Q: A phenylalanine on a helix of the target, a polymerase nucleotidyl transferase domain-containing protein, marks a site where oily side chains mingle with aspartates and arginines. The binder is an 85-residue minibinder.

Target sequence: MIPFSQIQAFSQQIAERFEPERIILFGSYACGEPNKNSDVDLLVILPFEELPVHKAIEIRQRVPATFPLDLIARTPEQIQQRLEMGDFFIQDILNNGQVLYEAHHSRMD

Starting binder: MEEEFLKLLKAYLEGDEESKKEYEKKLKKLYEKDPKKALKLIKENEKKDELIAFIAKFMEPDMDATEFILRLKLARRKYKKAKKQ

Folding the sequences together gives this model.
């Protein structure tokens, strides 16, 4: 099993290089029932114009994981569009996932 | 091949934790060969099979193989939870 601190450190490396809006941990590591065969599942929300699969490959290449990782990349607009369509998968990540990084945490003004 | 894909989908939903990763690997490879055909098979069988109908609720068009597996993992988790209750 992968320690949470290692997952957190990995998310910080992504945040430093890509400045995402959010990085969300989901799946078994977020629900508290991982085993030694579980993948770390991440959603990275950031602006980009590439196909999502190409952006995900770029992130994995620039921030290599030392553990089994499933990563998906989406723009904020893509997330909003899927929520408006009633996408159960996106809803579940946003409702039950663990936010590892979020830009603009401080109260403005 | 079509029958193998559908049988693996149903076996994955009902399978134990020890077989989970093996099924995911096989399903990912089959999906990668022809994602549009895989989604078509699910769509064509959703009215014929309650397990396939359940899986279809979690699927969307134009998924790559990683997203397909992640959505399938969620479907399995939801299916297992519903059976306990």
């Amino acid at each position: 099993m992968i320690p949470f601190s290692q997952i957190q450190a990995f998310s910080q490396q992504i945040a430093e290089r890509f400045e995402p809006e959010r990085i969300i941990l989901f799946g078994s590591y977020a629900c508290g029932e991982p085993n030694k065969n579980s993948d770390v599942d991440l959603l990275v929300i950031l602006p980009f114009e590439e196909l999502p699969v190409h952006k995900a490959i770029e992130i994995r290449q620039r921030v290599p994981a030392t553990f089994p990782l499933d990563l998906i990349a989406r723009t904020p607009e893509q997330i909003q569009q899927r929520l408006e369509m009633g996408d159960f998968f996106i809803q579940d990540i946003l409702n039950n996932g663990q936010v590892l990084y979020e830009a603009h945490h401080s109260r403005m003004d | 091949m079509e029958e193998e894909f559908l049988k693996l989908l149903k076996a994955y939903l009902e399978g134990d934790e020890e077989s989970k990763k093996e099924y995911e690997k096989k399903l990912k490879k089959l999906y990668e060969k022809d994602p549009k055909k895989a989604l078509k098979l699910i769509k064509e069988n959703e009215k014929k099979d309650e397990l396939i109908a359940f899986i279809a609720k979690f699927m969307e068009p134009d998924m790559d193989a990683t997203e397909f597996i992640l959505r399938l993992k969620l479907a399995r988790r939801k299916y297992k939870k519903a059976k306990k209750q």

How should I read the comparisons?

A: Each round tests a variant against the current lead, the best design so far. All structures and effects on binding are predictions, not measurements, and may be mistaken.

Q: Binder Arg77, on helix 5, only grazes target Gly27, Ser28 and Cys31. Is Arg77Lys predicted to improve on the starting design?

A: No, it is a step backward. The lysine just brushes Cys31, so arginine's longer reach may help, though such faint contacts explain little.

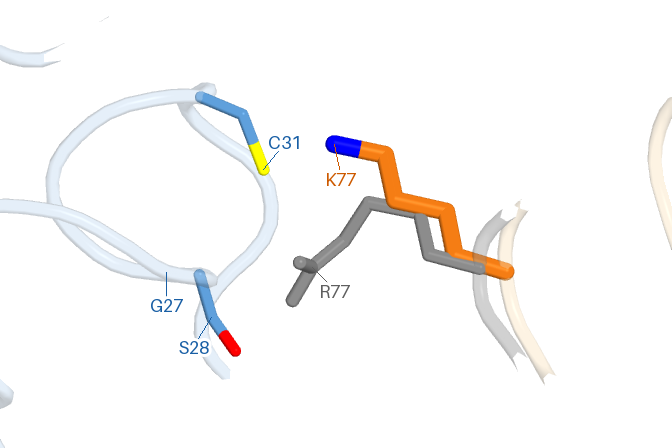
Arg77Lys is shown with the old side chain gray, the new one orange, and target Gly27, Ser28 and Cys31 blue. The close-ups each come from a single predicted structure, whose polar contacts are dashed; the text follows the consensus of the predictions, so the two can differ.

Q: Binder Arg71, also on helix 5, forms a salt bridge with target Asp87 and rests on Phe89, near the like-charged Arg82. What happens to binding with Arg71Glu?

A: It likely goes down sharply, and the binder cannot be placed reliably. Reversing the charge presumably turns attraction to Asp87 into repulsion.

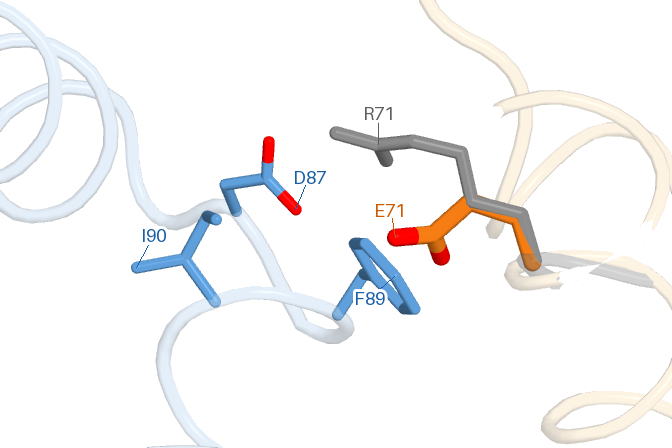
Arg71Glu is laid onto the earlier design's pose beside target Asp87, Phe89 and Ile90.

Q: Thr66, on binder helix 5, lies against target Asp70. Which way does affinity move with Thr66Asp?

A: Downward, in the prediction. The aspartate holds no stable contact, probably because Asp70 repels it. Among other shifts, binder Lys73 gains a salt bridge to target Asp39, while binder Leu70 loses touch with target Asp41.

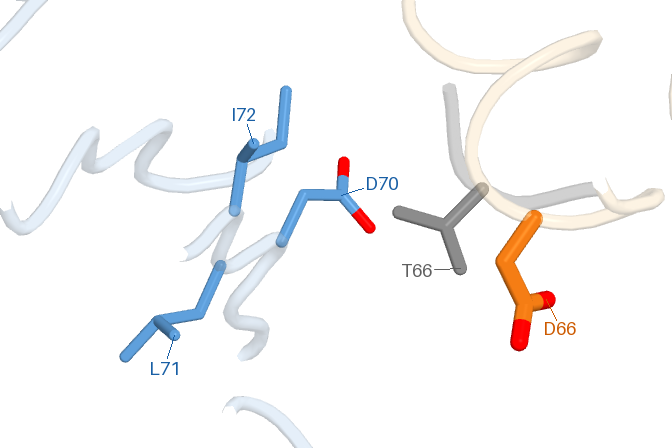
Thr66Asp appears with target Asp70, Leu71 and Ile72.

Q: Binder Phe58, on helix 4, touches target Phe88, and binder Leu74, on helix 5, touches target Phe89 and Asp92. Is Phe58Tyr + Leu74Ile a predicted improvement?

A: No, a step backward. The tyrosine adds target Phe89, and the isoleucine adds target Phe26 and Ile93, so more contact need not mean a better fit. The contacts do not explain the loss, and neither mutation can be blamed alone.

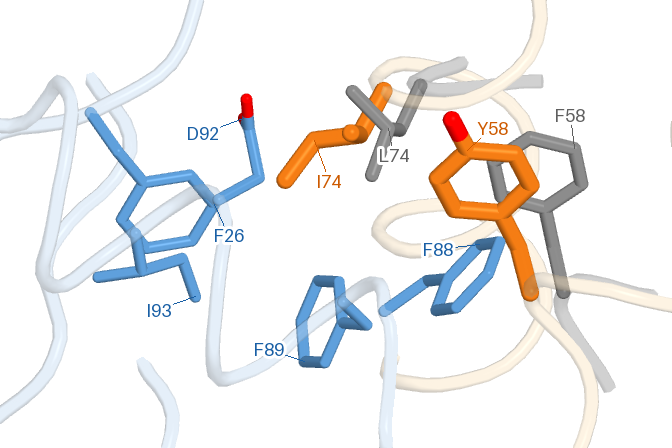
Phe58Tyr + Leu74Ile is shown with target Phe26, Phe88, Phe89, Asp92 and Ile93.

Q: Asp64, in a binder loop, sits against target Val53. What happens to binding with Asp64Glu?

A: It likely goes up, and this becomes the current lead. Glu64 keeps the Val53 contact and adds a salt bridge to target Arg74. The extra methylene apparently brings the same charge within reach of a partner.

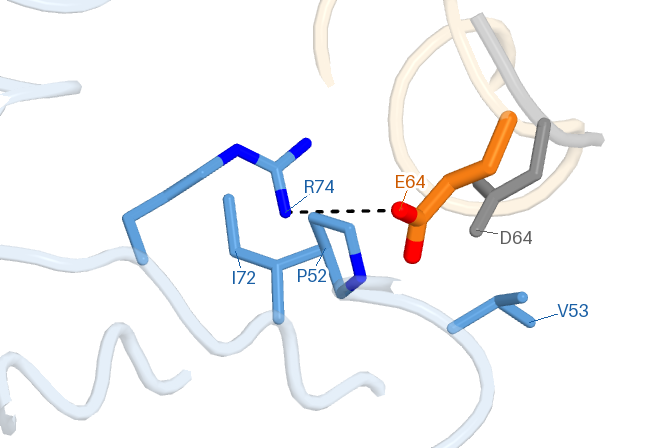
Asp64Glu appears with target Pro52, Val53, Ile72 and Arg74.

Q: With Glu64 carried forward, binder Arg71 still meets target Asp87 and Phe89. Which way does affinity move with Arg71Lys?

A: Steeply downward, as modelled. Lysine keeps both partners, so the contacts alone do not explain it. Arginine's flat guanidinium group may pair with a carboxylate and lie against a ring better than lysine's amine can.

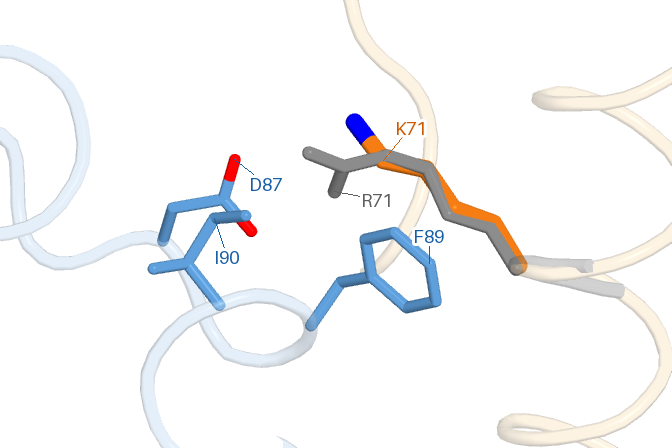
Arg71Lys is shown beside target Asp87, Phe89 and Ile90.

Q: Leu70, on binder helix 5, nestles among target Phe26, Asp41, Asp70, Ile72 and Phe89. Is Leu70Phe predicted to beat the current lead?

A: No, it is a large step backward, with no dependable bound arrangement. The rigid ring is probably too bulky for the space leucine fills.

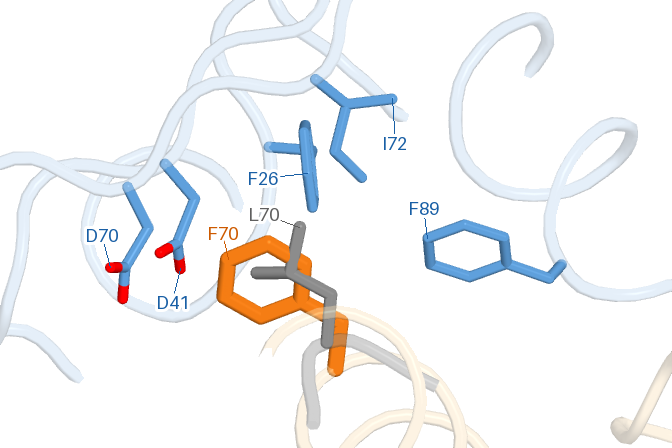
Leu70Phe appears among target Phe26, Asp41, Asp70, Ile72 and Phe89.

Q: Binder Lys57, on helix 4, skims target Phe88, while binder Arg71 engages target Asp87 and Phe89. What happens to binding with Lys57Ile + Arg71Trp?

A: It likely falls a long way, and the binder's placement becomes uncertain. Tryptophan cannot form the Asp87 salt bridge, which makes it a plausible cause, but this round does not separate the mutations.

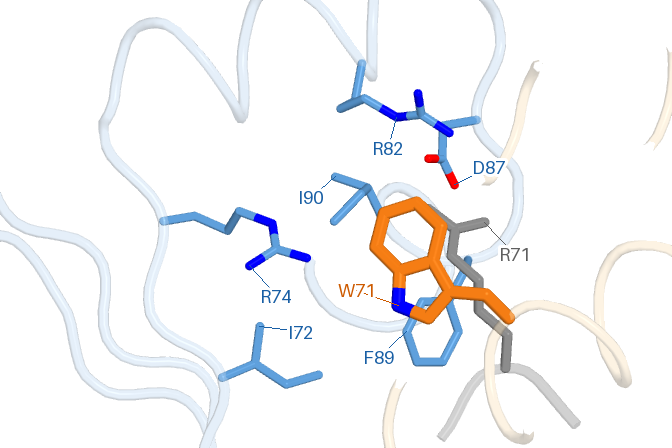
Arg71Trp is shown with target Ile72, Arg74, Arg82, Asp87, Phe89 and Ile90.

Q: In the current lead, binder Thr66 touches target Asp70 and Ile72. Where does affinity move with Thr66Val?

A: Nowhere much; it is predicted to stay put, so threonine remains. Valine, similar in shape, retains the Asp70 contact. The hydroxyl therefore seems dispensable, which fits the idea that charge is the trouble with aspartate here.

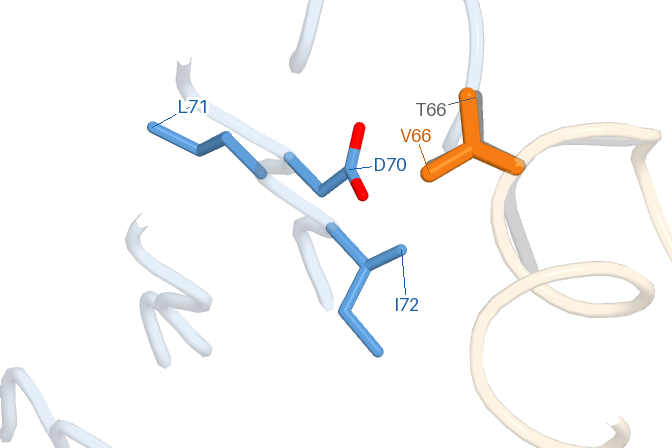
Thr66Val appears beside target Asp70, Leu71 and Ile72.

Q: Glu17, on binder helix 2, hydrogen-bonds to target Asn35. Is Glu17Tyr expected to be an improvement?

A: No, roughly equal, and it is not kept. Tyrosine leans on Asn35 and hydrogen-bonds to both it and target Ser38. Such bonds may gain little because they replace bonds to water.

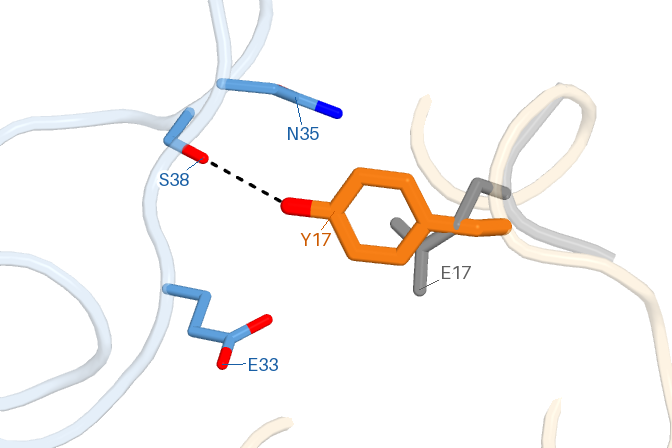
Glu17Tyr is shown with target Glu33, Asn35 and Ser38.

Q: Back at binder Leu70, surrounded by target Phe26, Asp41, Asp70, Ile72 and Phe89, what happens to binding with Leu70Tyr?

A: It likely drops greatly, and no trustworthy complex emerges. Phenylalanine and tyrosine fare alike, suggesting that the ring's bulk is the problem, with or without a hydroxyl.

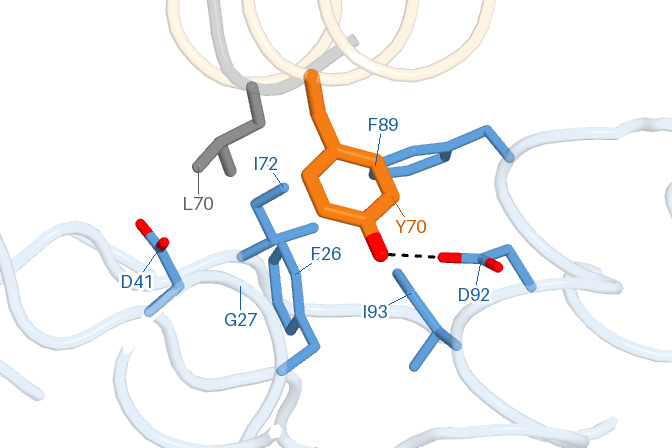
Leu70Tyr appears among target Phe26, Gly27, Asp41, Ile72, Phe89, Asp92 and Ile93.

Q: Lys21, on binder helix 2, hydrogen-bonds to the backbone of target Asn37 and pairs with Asp39. Which way does affinity move with Lys21His?

A: Computed affinity stays about level, and lysine is retained. Histidine gives up both polar interactions and simply rests on Asn37, so those bonds to the target loop may contribute little overall.

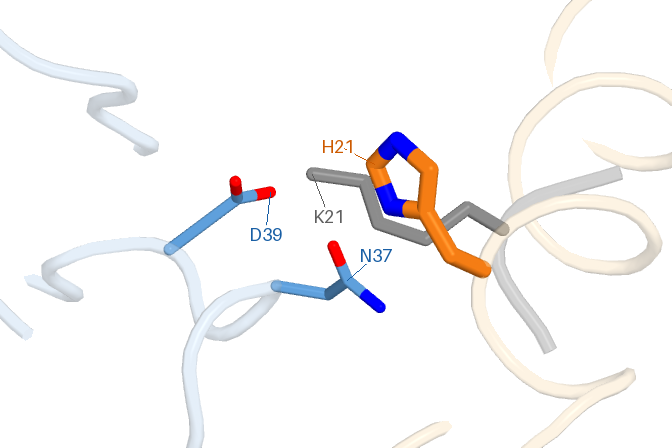
Lys21His is shown next to target Asn37 and Asp39.

Q: Binder Glu64 touches target Val53 and bridges to Arg74. Is Glu64Gln predicted to improve on the current lead?

A: No, a step backward. Glutamine keeps Val53 but loses the salt bridge. Other contacts shift too, with binder Lys21 losing its bonds to target Asn37 and Asp39. Aspartate has the charge and glutamine the length, but this position appears to need both.

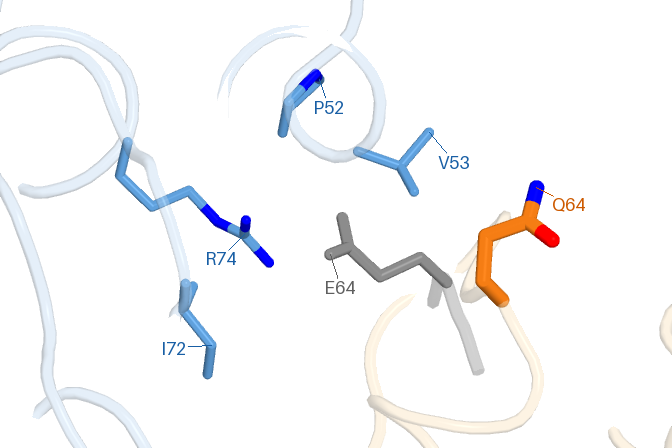
Glu64Gln appears with target Pro52, Val53, Ile72 and Arg74.

Q: Glu67, on binder helix 5, also forms a salt bridge with target Arg74. What happens to binding with Glu67Lys?

A: It likely goes down severely, leaving the bound position unresolved. A positive side chain facing Arg74 would be expected to repel it.

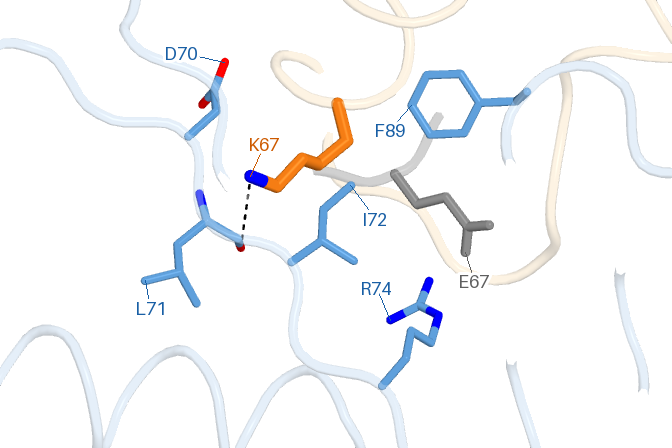
Glu67Lys is shown with target Asp70, Leu71, Ile72, Arg74 and Phe89.

Q: Binder Leu74 lies against target Phe89 and Asp92. Which way does affinity move with Leu74Phe?

A: Upward, by prediction, and Phe74 joins Glu64 in the current lead. It keeps both contacts and also reaches target Phe88. The neighbouring target phenylalanines seem to offer room and an aromatic surface for another ring.

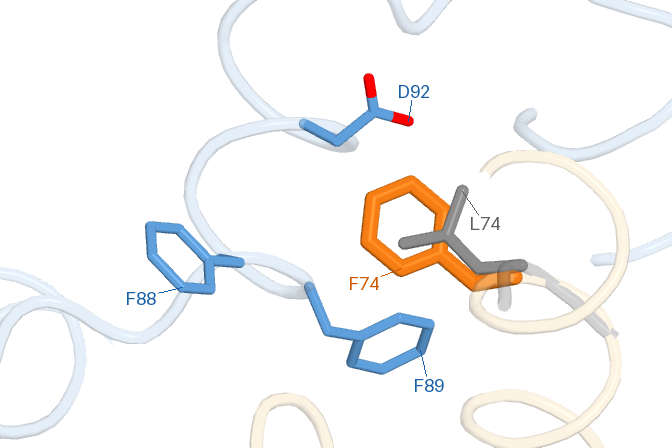
Leu74Phe appears beside target Phe88, Phe89 and Asp92.

Q: Alongside Phe74, binder Arg71 still pairs with target Asp87 and rests on Phe89. Is Arg71Lys a predicted improvement in this setting?

A: No, a step backward, though smaller than before. Lysine holds both contacts but sits near the positive charge of target Arg82. Arginine does so in other designs too, so the shape of the charged group remains the likelier explanation.

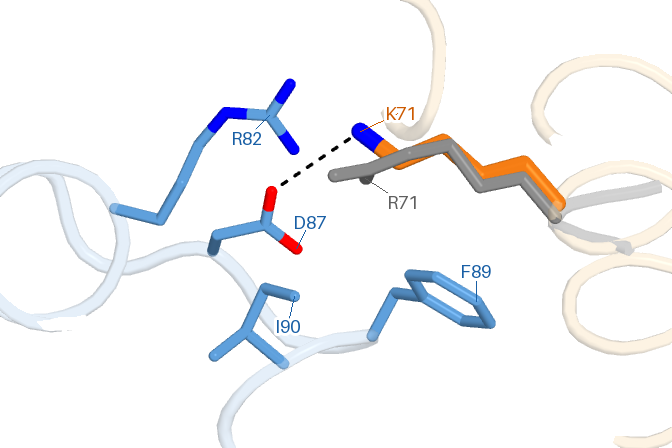
Arg71Lys is shown with target Arg82, Asp87, Phe89 and Ile90.

Q: Glu60, in a binder loop, touches target Arg82 near the like-charged Asp87, and binder Glu67 pairs with target Arg74. What happens to binding with Glu60Asp + Glu67Asp?

A: It likely goes up, and both mutations are kept. Asp60 adds a salt bridge to Arg82 while staying near Asp87, and Asp67 preserves the bridge to Arg74. The shorter side chains may position their charges better, but neither can be credited alone.

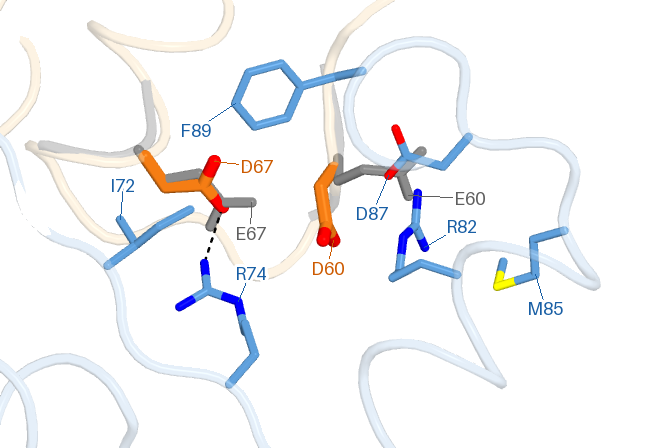
Glu60Asp + Glu67Asp appears with target Ile72, Arg74, Arg82, Met85, Asp87 and Phe89.

Q: Which design comes out best overall?

A: The one carrying Glu60Asp + Asp64Glu + Glu67Asp + Leu74Phe. It is predicted to bind far better than the starting design, and its interface is modelled with confidence.

Its sequence is: MEEEFLKLLKAYLEGDEESKKEYEKKLKKLYEKDPKKALKLIKENEKKDELIAFIAKFMDPDMEATDFILRLKFARRKYKKAKKQ

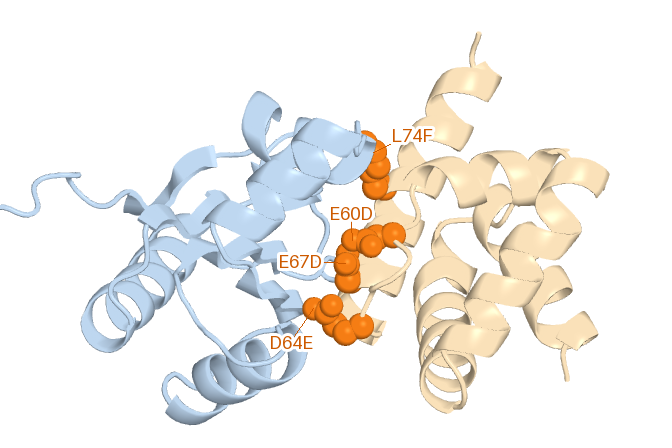
The whole final complex is shown with the target pale blue, the binder pale orange, and side chains that differ from the start as orange spheres.

Q: What does this target want from a binder?

A: The predictions favor an interface built around binder helix 5, with hydrophobic side chains sized to their places: leucine at 70, among target Phe26, Ile72 and Phe89, and phenylalanine at 74, against target Phe88 and Phe89. Position 66 accepts a small, neutral, branched residue, threonine or valine.

Around these, they favor matched charges. Binder position 71 prefers arginine facing target Asp87, while glutamate at 64 and an acid at 67 share target Arg74. Aspartates at 60 and 67 are favored as a pair, with the former meeting target Arg82. Binder Lys73 bridges target Asp41 and Asp70, though no round tests it, and the substitutions at binder positions 17 and 21 make little difference.

On the binder, the predictions disfavor aromatic rings at 70, replacing Arg71 even with lysine, and a positive charge at 67 most strongly. They also argue against aspartate at 66, removing the charge at 64, lysine at 77, and the combination Phe58Tyr + Leu74Ile.